# Reading a nanobody interface with endoribonuclease L-PSP

The target, endoribonuclease L-PSP from Actinomycetes: MTVTTKTAVRTTNAPQPAGPYSQGIEANGFFYTAGFGPQNPATGAVADDVAEQTRQVLRNVQAVLAERGLTMDDCVKTTVHLADLADFAEFNEAYKEFFSEPYPVRTTVGSQLANILVEIDVVAALPDGK

The starting binder, a 124-residue nanobody: EVQLLESGGGEVQPGGSLRLSCAASGFTVSNSFMSWYRQAPGKQREWVSIIDPSGEAFYAESVKGRFTISRDNAKNTLYLQMSSLRAEDTAVYYCARVAYSKSSGFTSRKRIYWGQGTLVTVKP

The predicted pose of the binder on its target:
């Protein structure tokens, strides 16, 4: 008999869901996060510039990963939505602060975002035997 | 060689406090991802807290607001300050180093180094 388990993760250290989705889901050796915006999880505040918004997005992602003892260095894939692709260089400088080689694979696209400049989701690898 | 030696476990009343220590050798605590895990009798080992090289800390929801992870770089030592202890906190607590070894920039291998554990018992 094969059993597949899907386990949700929740933390107050990241923005709460604004709809019917989980902050994080563990299944089949991978951990998936929701897309996170740049809201401070305690205050809801959003910085003006894309660099600081990127840092807050990635801190929100870090908080969710930490619920399973994961770090940003466990990420295998990131998906990035930018409100304006002209912000790519500034976004990228902030983004690189959170990762080291080998980097996760990445898709970056332009998207309509509601009053924010950047949104990111990630997939991370879970260790064997966990 | 990497060594992690926990101390500070013991018996405590509900609502009490303990500070766990983890003396490290063979690597630098301040340059590492350092974690605490715990294992209650009959349960799987679970993550409790992590502090990253920048000093930013994260906590499992069950301990948030009651436990504080910290380090003393001069002593190469990791700490877990536990307060408002409850019966469900009874467990063997393990210090862990999370390490990533990299080869030519193309391969990263995650390894968790474990201490021997220190028992914390919160009396009923």
């Amino acid at each position: 008999m094969t059993v597949t388990t899907k386990t949700a993760v929740r933390t107050t250290n990241a923005p709460q869901p604004a709809g019917p989705y989980s902050q994080g889901i563990e299944a089949n050796g991978f951990f998936y996060t929701a897309g996170f915006g740049p809201q401070n999880p305690a205050t809801g505040a959003v910085a003006d510039d894309v660099a600081e918004q990127t840092r807050q997005v990635l801190r929100n992602v870090q908080a969710v990963l930490a619920e399973r003892g994961l770090t940003m260095d466990d990420c295998v894939k990131t998906t990035v939505h930018l409100a304006d692709l002209a912000d790519f260089a500034e976004f990228n400088e902030a983004y690189k602060e959170f990762f080291s080689e080998p980097y996760p694979v990445r898709t970056t696209v332009g998207s309509q975002l509601a009053n924010i400049l950047v949104e990111i989701d990630v997939v991370a690898a879970l260790p064997d035997g966990k | 060689e990497v060594q992690l030696l926990e101390s500070g476990g013991g018996e405590v009343q509900p609502g009490g406090s303990l500070r766990l220590s983890c003396a490290a050798s063979g690597f630098t605590v301040s340059n590492s991802f350092m974690s605490w895990y715990r294992q209650a009798p009959g349960k799987q080992r679970e993550w409790v807290s992590i502090i990253d090289p920048s000093g930013e800390a994260f906590y499992a929801e069950s301990v948030k607001g009651r436990f504080t992870i910290s380090r003393d770089n001069a002593k190469n030592t990791l700490y877990l300050q536990m307060s408002s202890l409850r019966a469900e906190d009874t467990a063997v607590y393990y210090c862990a180093r999370v390490a990533y070894s990299k080869s030519s920039g193309f391969t990263s291998r995650k390894r968790i180094y474990w201490g021997q554990g220190t028992l914390v018992t919160v009396k009923p």

The site includes a helical face of the target (Gln62, Ala63, Ala66 and Glu67), an acidic patch (Asp73 and Asp74, beside Thr71), and loops carrying Thr12, Asn13, Glu101 and Pro102. The binder lays Trp47 and Phe58 against the helical face, while its CDR3 loop reaches the acidic patch and Pro102. Residues are numbered sequentially along each chain, not by an antibody scheme.

All structures and effects on binding here are computed, not measured. Each design is compared with the working design, meaning the best so far.

## 1. F58Y and Y100R

Would F58Y with Y100R make the binder better? Probably not; it looks worse. Originally, Phe58 in CDR2 rests on the target's Gln62, Ala63 and Ala66. Tyr100 in CDR3 lies against the target's Asp73 and Asp74 and hydrogen-bonds to Thr71 and Asp74. The variant cannot be placed reliably, and neither substitution can be blamed alone.

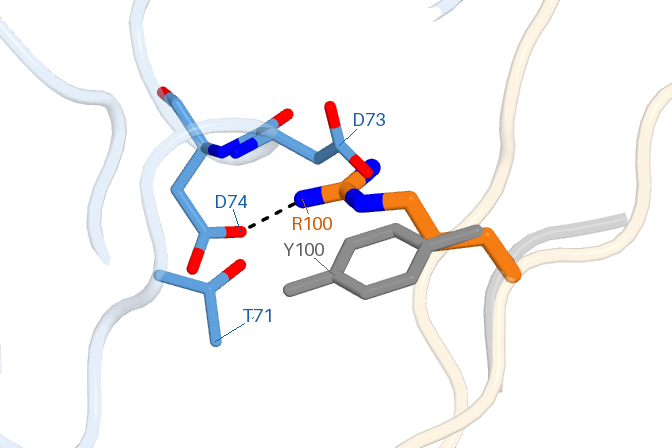
Y100R is shown with the old side chain gray, the new one orange, and target residues Thr71, Asp73 and Asp74 blue. Here and below, any dashes link polar atoms that lie close in one sampled model; a bond that most other predictions lack is treated as absent in the text.

## 2. F106D and K110N

How do F106D and K110N affect the thermodynamic favourability of binding? It is predicted to go down. In CDR3, Phe106 only grazes the target's Pro102, while Lys110 forms a salt bridge with its Asp74. The new pose is uncertain, but removing a positive charge and adding a negative one plausibly suits this acidic surface poorly.

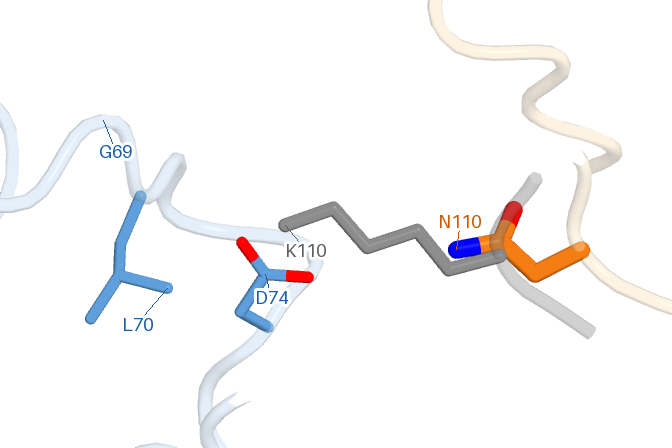
K110N is overlaid on the earlier pose, beside target residues Gly69, Leu70 and Asp74.

## 3. I50M and Y100H

Do I50M and Y100H make the association less stable? No, predicted stability is about the same, and the starting design stays. Ile50 in CDR2 hardly reaches the target's Ala66 and Thr71. Histidine, like tyrosine, offers a ring that can hydrogen-bond, but without a dependable pose we cannot tell whether it takes over Tyr100's role.

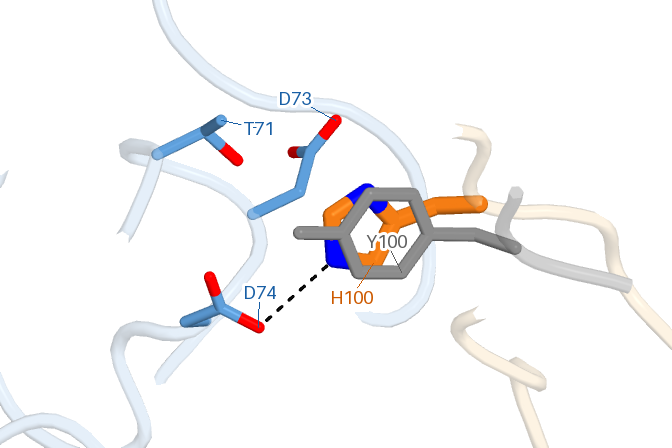
Y100H is shown with target residues Thr71, Asp73 and Asp74.

## 4. G105F

Does G105F do anything to binding at all? Yes, it is predicted to weaken it. Gly105 in CDR3 skims the target's Glu101 and Pro102. The variant's contacts are unresolved, though a bulky ring may crowd this spot or restrict a loop shape that glycine allows.

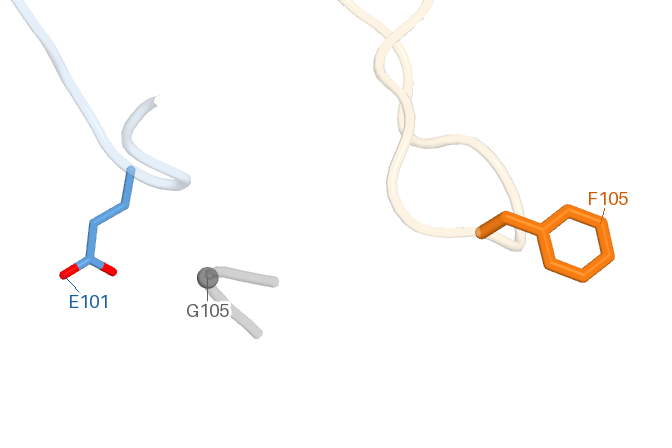
G105F is overlaid on the earlier pose, beside target Glu101.

## 5. Y100D

Would Y100D improve the binder? Probably not; it looks worse. No trustworthy pose emerges, but aspartate removes the ring that lies on the target's Asp73 and Asp74 and brings a charge they would likely repel.

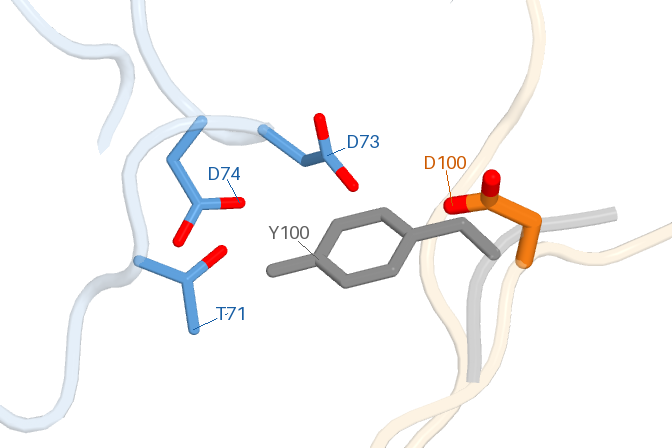
Y100D is overlaid on the earlier pose, beside target residues Thr71, Asp73 and Asp74.

## 6. F33Y and K110R

How does the favourability of binding respond to F33Y with K110R? It goes up greatly in the prediction, and this becomes the working design. Tyr33 in CDR1 sits on the target's Thr71, as phenylalanine does. Arg110 keeps the salt bridge to the target's Asp74, adds a hydrogen bond to its Gly69 backbone, and packs against Pro127 instead of Asp74. Elsewhere, binder Tyr59 gains a backbone hydrogen bond to target Asn13, and binder Glu61 settles against target Thr12.

Arginine's broad guanidinium group can engage several partners at once, which may explain the gain, although the two substitutions are not tested separately.

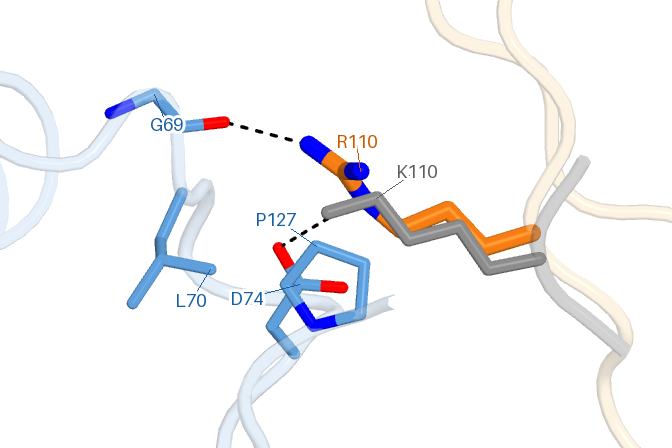
K110R is shown with target residues Gly69, Leu70, Asp74 and Pro127.

## 7. I50Q and F58Q

Do I50Q and F58Q destabilise the association? Yes, it is predicted to become far less stable, so neither is kept. Both replace hydrophobic CDR2 side chains with polar amides. The new arrangement is unclear, but glutamine probably covers the target's Ala63 and Ala66 less well than Phe58's ring does.

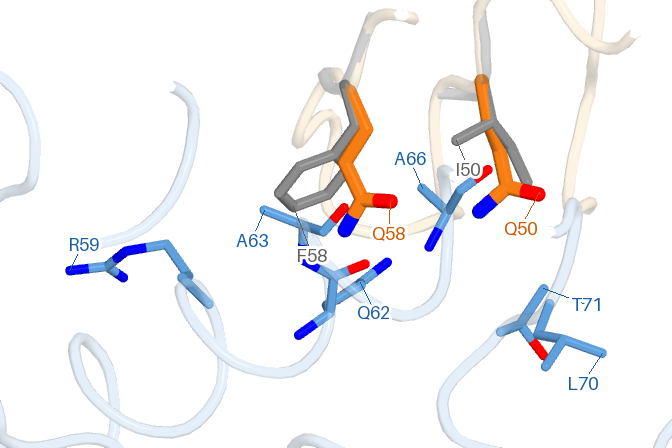
F58Q and I50Q are overlaid on the earlier pose, beside target residues Arg59, Gln62, Ala63, Ala66, Leu70 and Thr71.

## 8. E56V

Does E56V change binding at all? Yes, it strengthens the modelled binding and joins the working design. Glu56 in CDR2 leans on the target's Arg59, whereas valine only brushes it. Meanwhile, binder Phe58 gains packing with target Asn13, and binder Arg110 with target Asp74.

Removing an acid beside an arginine might seem costly, but the pair has no salt bridge to lose. The smaller side chain may let the rest of the interface seat better.

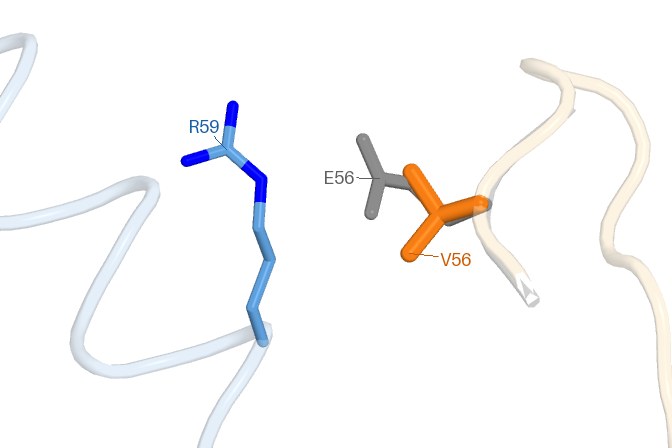
E56V is shown with target Arg59.

## 9. T107L and S108F

Would T107L with S108F make a better binder? Probably not; it looks worse. In CDR3, Thr107 grazes the target's Pro102, while leucine finds no lasting contact. Phe108 rests on Pro102 just as serine does. Binder Val56 gains packing with target Arg59, but binder Tyr100 loses its hydrogen bond to target Thr71, suggesting that the added bulk shifts the loop.

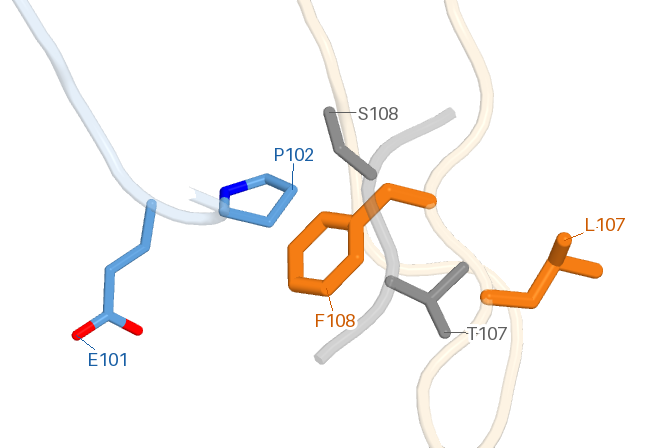
S108F and T107L are shown with target residues Glu101 and Pro102.

## 10. G105I and T107L

What do G105I and T107L do to the favourability of binding? It is predicted to fall. Ile105 lies against the target's Glu101, which glycine only skims, and Leu107 remains at the fringe of its Pro102. These contacts do not explain the loss. As with G105F, the loop may prefer glycine, but T107L could also contribute.

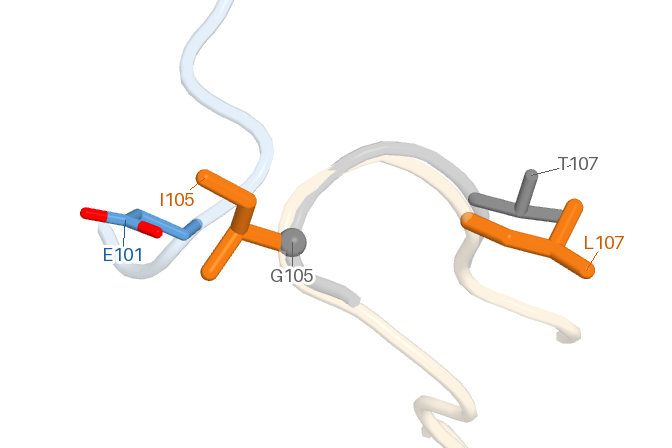
G105I and T107L are shown with target Glu101.

## 11. I50L and D52K

Do I50L and D52K make the complex less stable? Yes, far less stable in the prediction. Position 50 stays in marginal contact, but in the same CDR2 loop Asp52's hydrogen bond to target Gln62 disappears, and lysine finds no steady partner. Binder Phe58 and Tyr59 also lose their contacts with target Asn13, although binder Trp47 gains packing with target Gly69. Asp52 may help hold CDR2 in position.

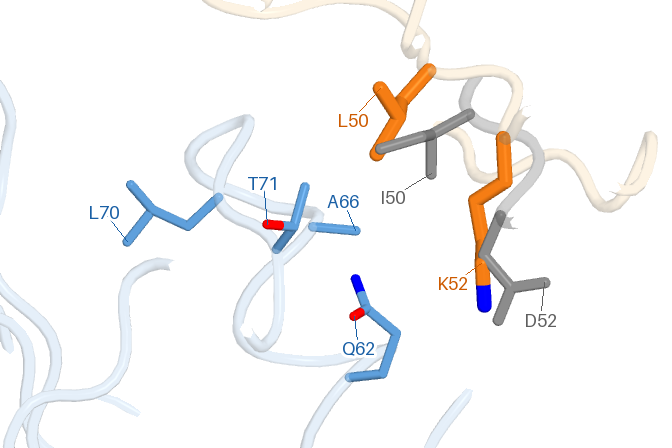
I50L and D52K are shown with target residues Gln62, Ala66, Leu70 and Thr71.

## 12. D52E and Y100N

Do D52E and Y100N have any effect on binding? Yes, they are predicted to weaken it greatly. Glu52 keeps the hydrogen bond to target Gln62 and adds packing there. Asn100 still touches target Asp73, but lacks tyrosine's hydrogen bonds and its packing with Asp74.

New contacts elsewhere, including a salt bridge from binder Lys102 to target Glu101, do not rescue the design. The short asparagine is the likelier cause, though it is not isolated.

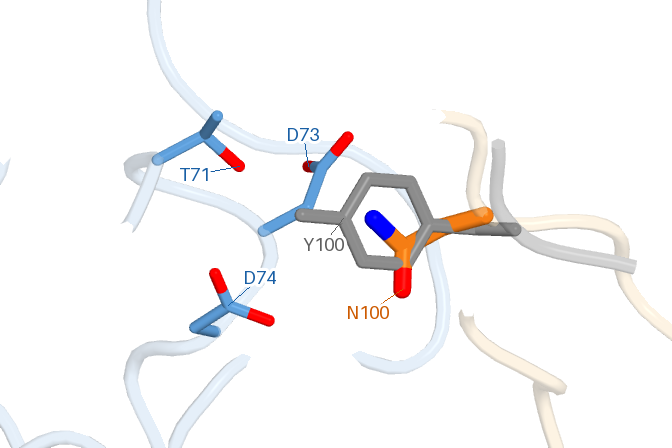
Y100N is shown with target residues Thr71, Asp73 and Asp74.

## 13. Y100R

Would Y100R alone make the binder better? Probably not; it looks worse. Arginine forms a salt bridge with the target's Asp74, lies against Asp73 and hydrogen-bonds to that residue's backbone. Binder Val98 also gains contact with target Thr71. However, tyrosine's hydrogen bond to Thr71 and its packing with Asp74 are gone. At this position, a well-fitted polar ring seems to matter more than complementary charge.

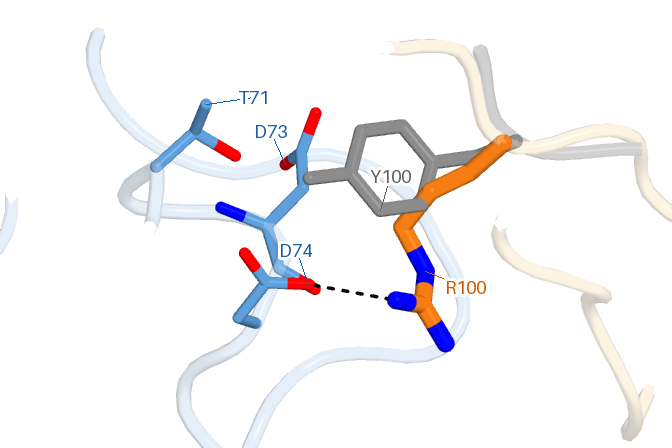
Y100R is shown with target residues Thr71, Asp73 and Asp74.

## 14. Y100F and F106G

How is the favourability of binding affected by Y100F with F106G? It is predicted to drop sharply. Phe100 still covers the target's Asp73 and Asp74, but without a hydroxyl it loses the hydrogen bonds to Thr71 and Asp74. Position 106 hardly meets target Pro102 either way. The missing hydroxyl is a plausible cause, though glycine may also loosen CDR3.

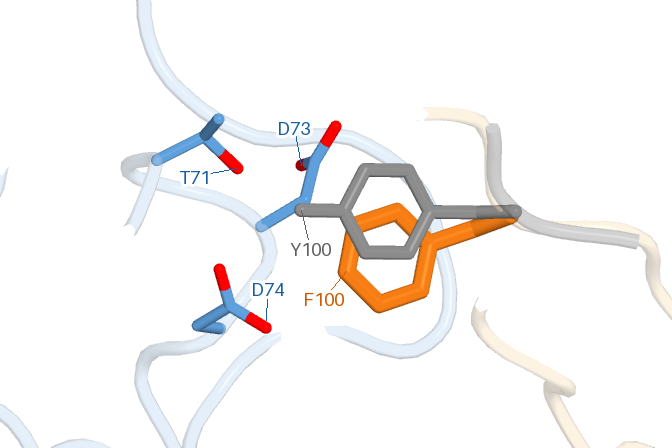
Y100F is shown with target residues Thr71, Asp73 and Asp74.

## 15. Y59L and F106Y

Do Y59L and F106Y make the association less stable? No, it is predicted to become more stable, and both enter the working design. Leu59 in CDR2 keeps the hydrogen bond to target Asn13, which uses the binder's backbone and so needs no tyrosine. Tyr106, like phenylalanine, just brushes target Pro102. Binder Val56 gains packing with target Arg59, while binder Arg110 loses it with target Pro127. These small shifts do not clearly explain the improvement.

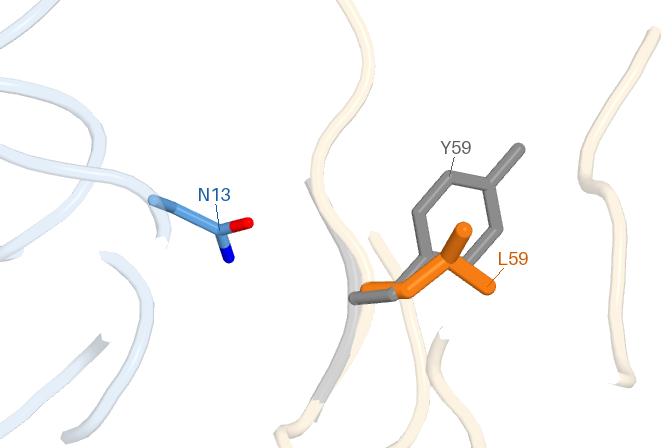
Y59L is shown with target Asn13.

## 16. Y33K and F58Y

Do Y33K and F58Y do anything to binding? Yes, the computed binding is much weaker, so neither is kept. Lys33 stays on the target's Thr71 and adds a salt bridge to Asp73. Tyr58 retains packing with the target's Asn13, Gln62 and Ala63, reaches Ala66, and hydrogen-bonds to the Arg59 backbone. Binder Glu61 gains contacts with target Thr11 but comes close to the like-charged target Glu67.

That repulsion, or the cost of stripping water from the new polar groups, may outweigh the added contacts. Both designs containing F58Y fare worse, but neither tests it alone.

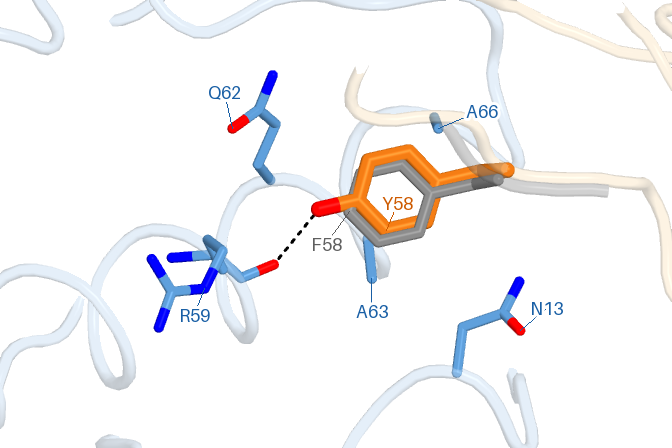
F58Y is shown with target residues Asn13, Arg59, Gln62, Ala63 and Ala66.

## What this target wants

The best design is design 15, which carries F33Y, E56V, Y59L, F106Y and K110R. It has a confidently modelled interface and is predicted to bind far better than the start.

Its sequence: EVQLLESGGGEVQPGGSLRLSCAASGFTVSNSYMSWYRQAPGKQREWVSIIDPSGVAFLAESVKGRFTISRDNAKNTLYLQMSSLRAEDTAVYYCARVAYSKSSGYTSRRRIYWGQGTLVTVKP

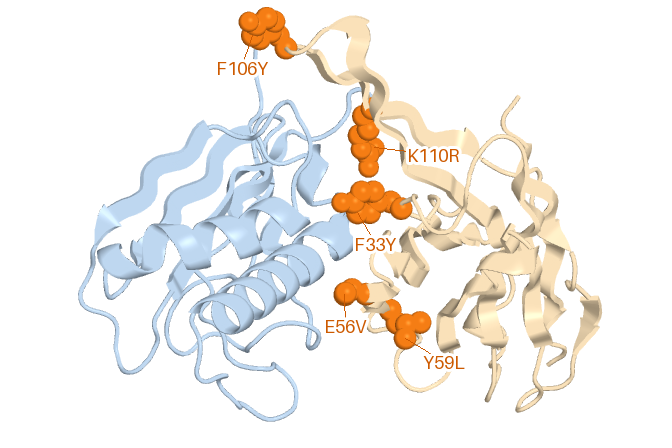
The whole final complex is shown with the target pale blue, the binder pale orange, and side chains that differ from the start as orange spheres.

Around the target's Thr71, Asp73 and Asp74, the predictions favour binder Tyr100, whose ring packs while its hydroxyl hydrogen-bonds, together with Tyr33 and Arg110. Positive charge suits position 110, but the acidic patch does not reward it everywhere.

On the helical face, they favour binder Trp47 and Phe58 for aromatic packing, Asp52 as a hydrogen-bond partner for target Gln62, and a small hydrophobic Val56 beside target Arg59. The binder's Glu61, Lys64 and Leu59 backbone hold the target's Thr12 and Asn13, while its Lys102 and Ser108 meet target Glu101 and Pro102.

The predictions argue against acid near the target's aspartates, bulk at binder position 105, and losing the polar ring at 100. With less certainty, because the substitutions come in pairs, they also discourage lysine at 33 or 52, more polar residues at 58, glycine at 106, and large hydrophobic side chains at 107 and 108.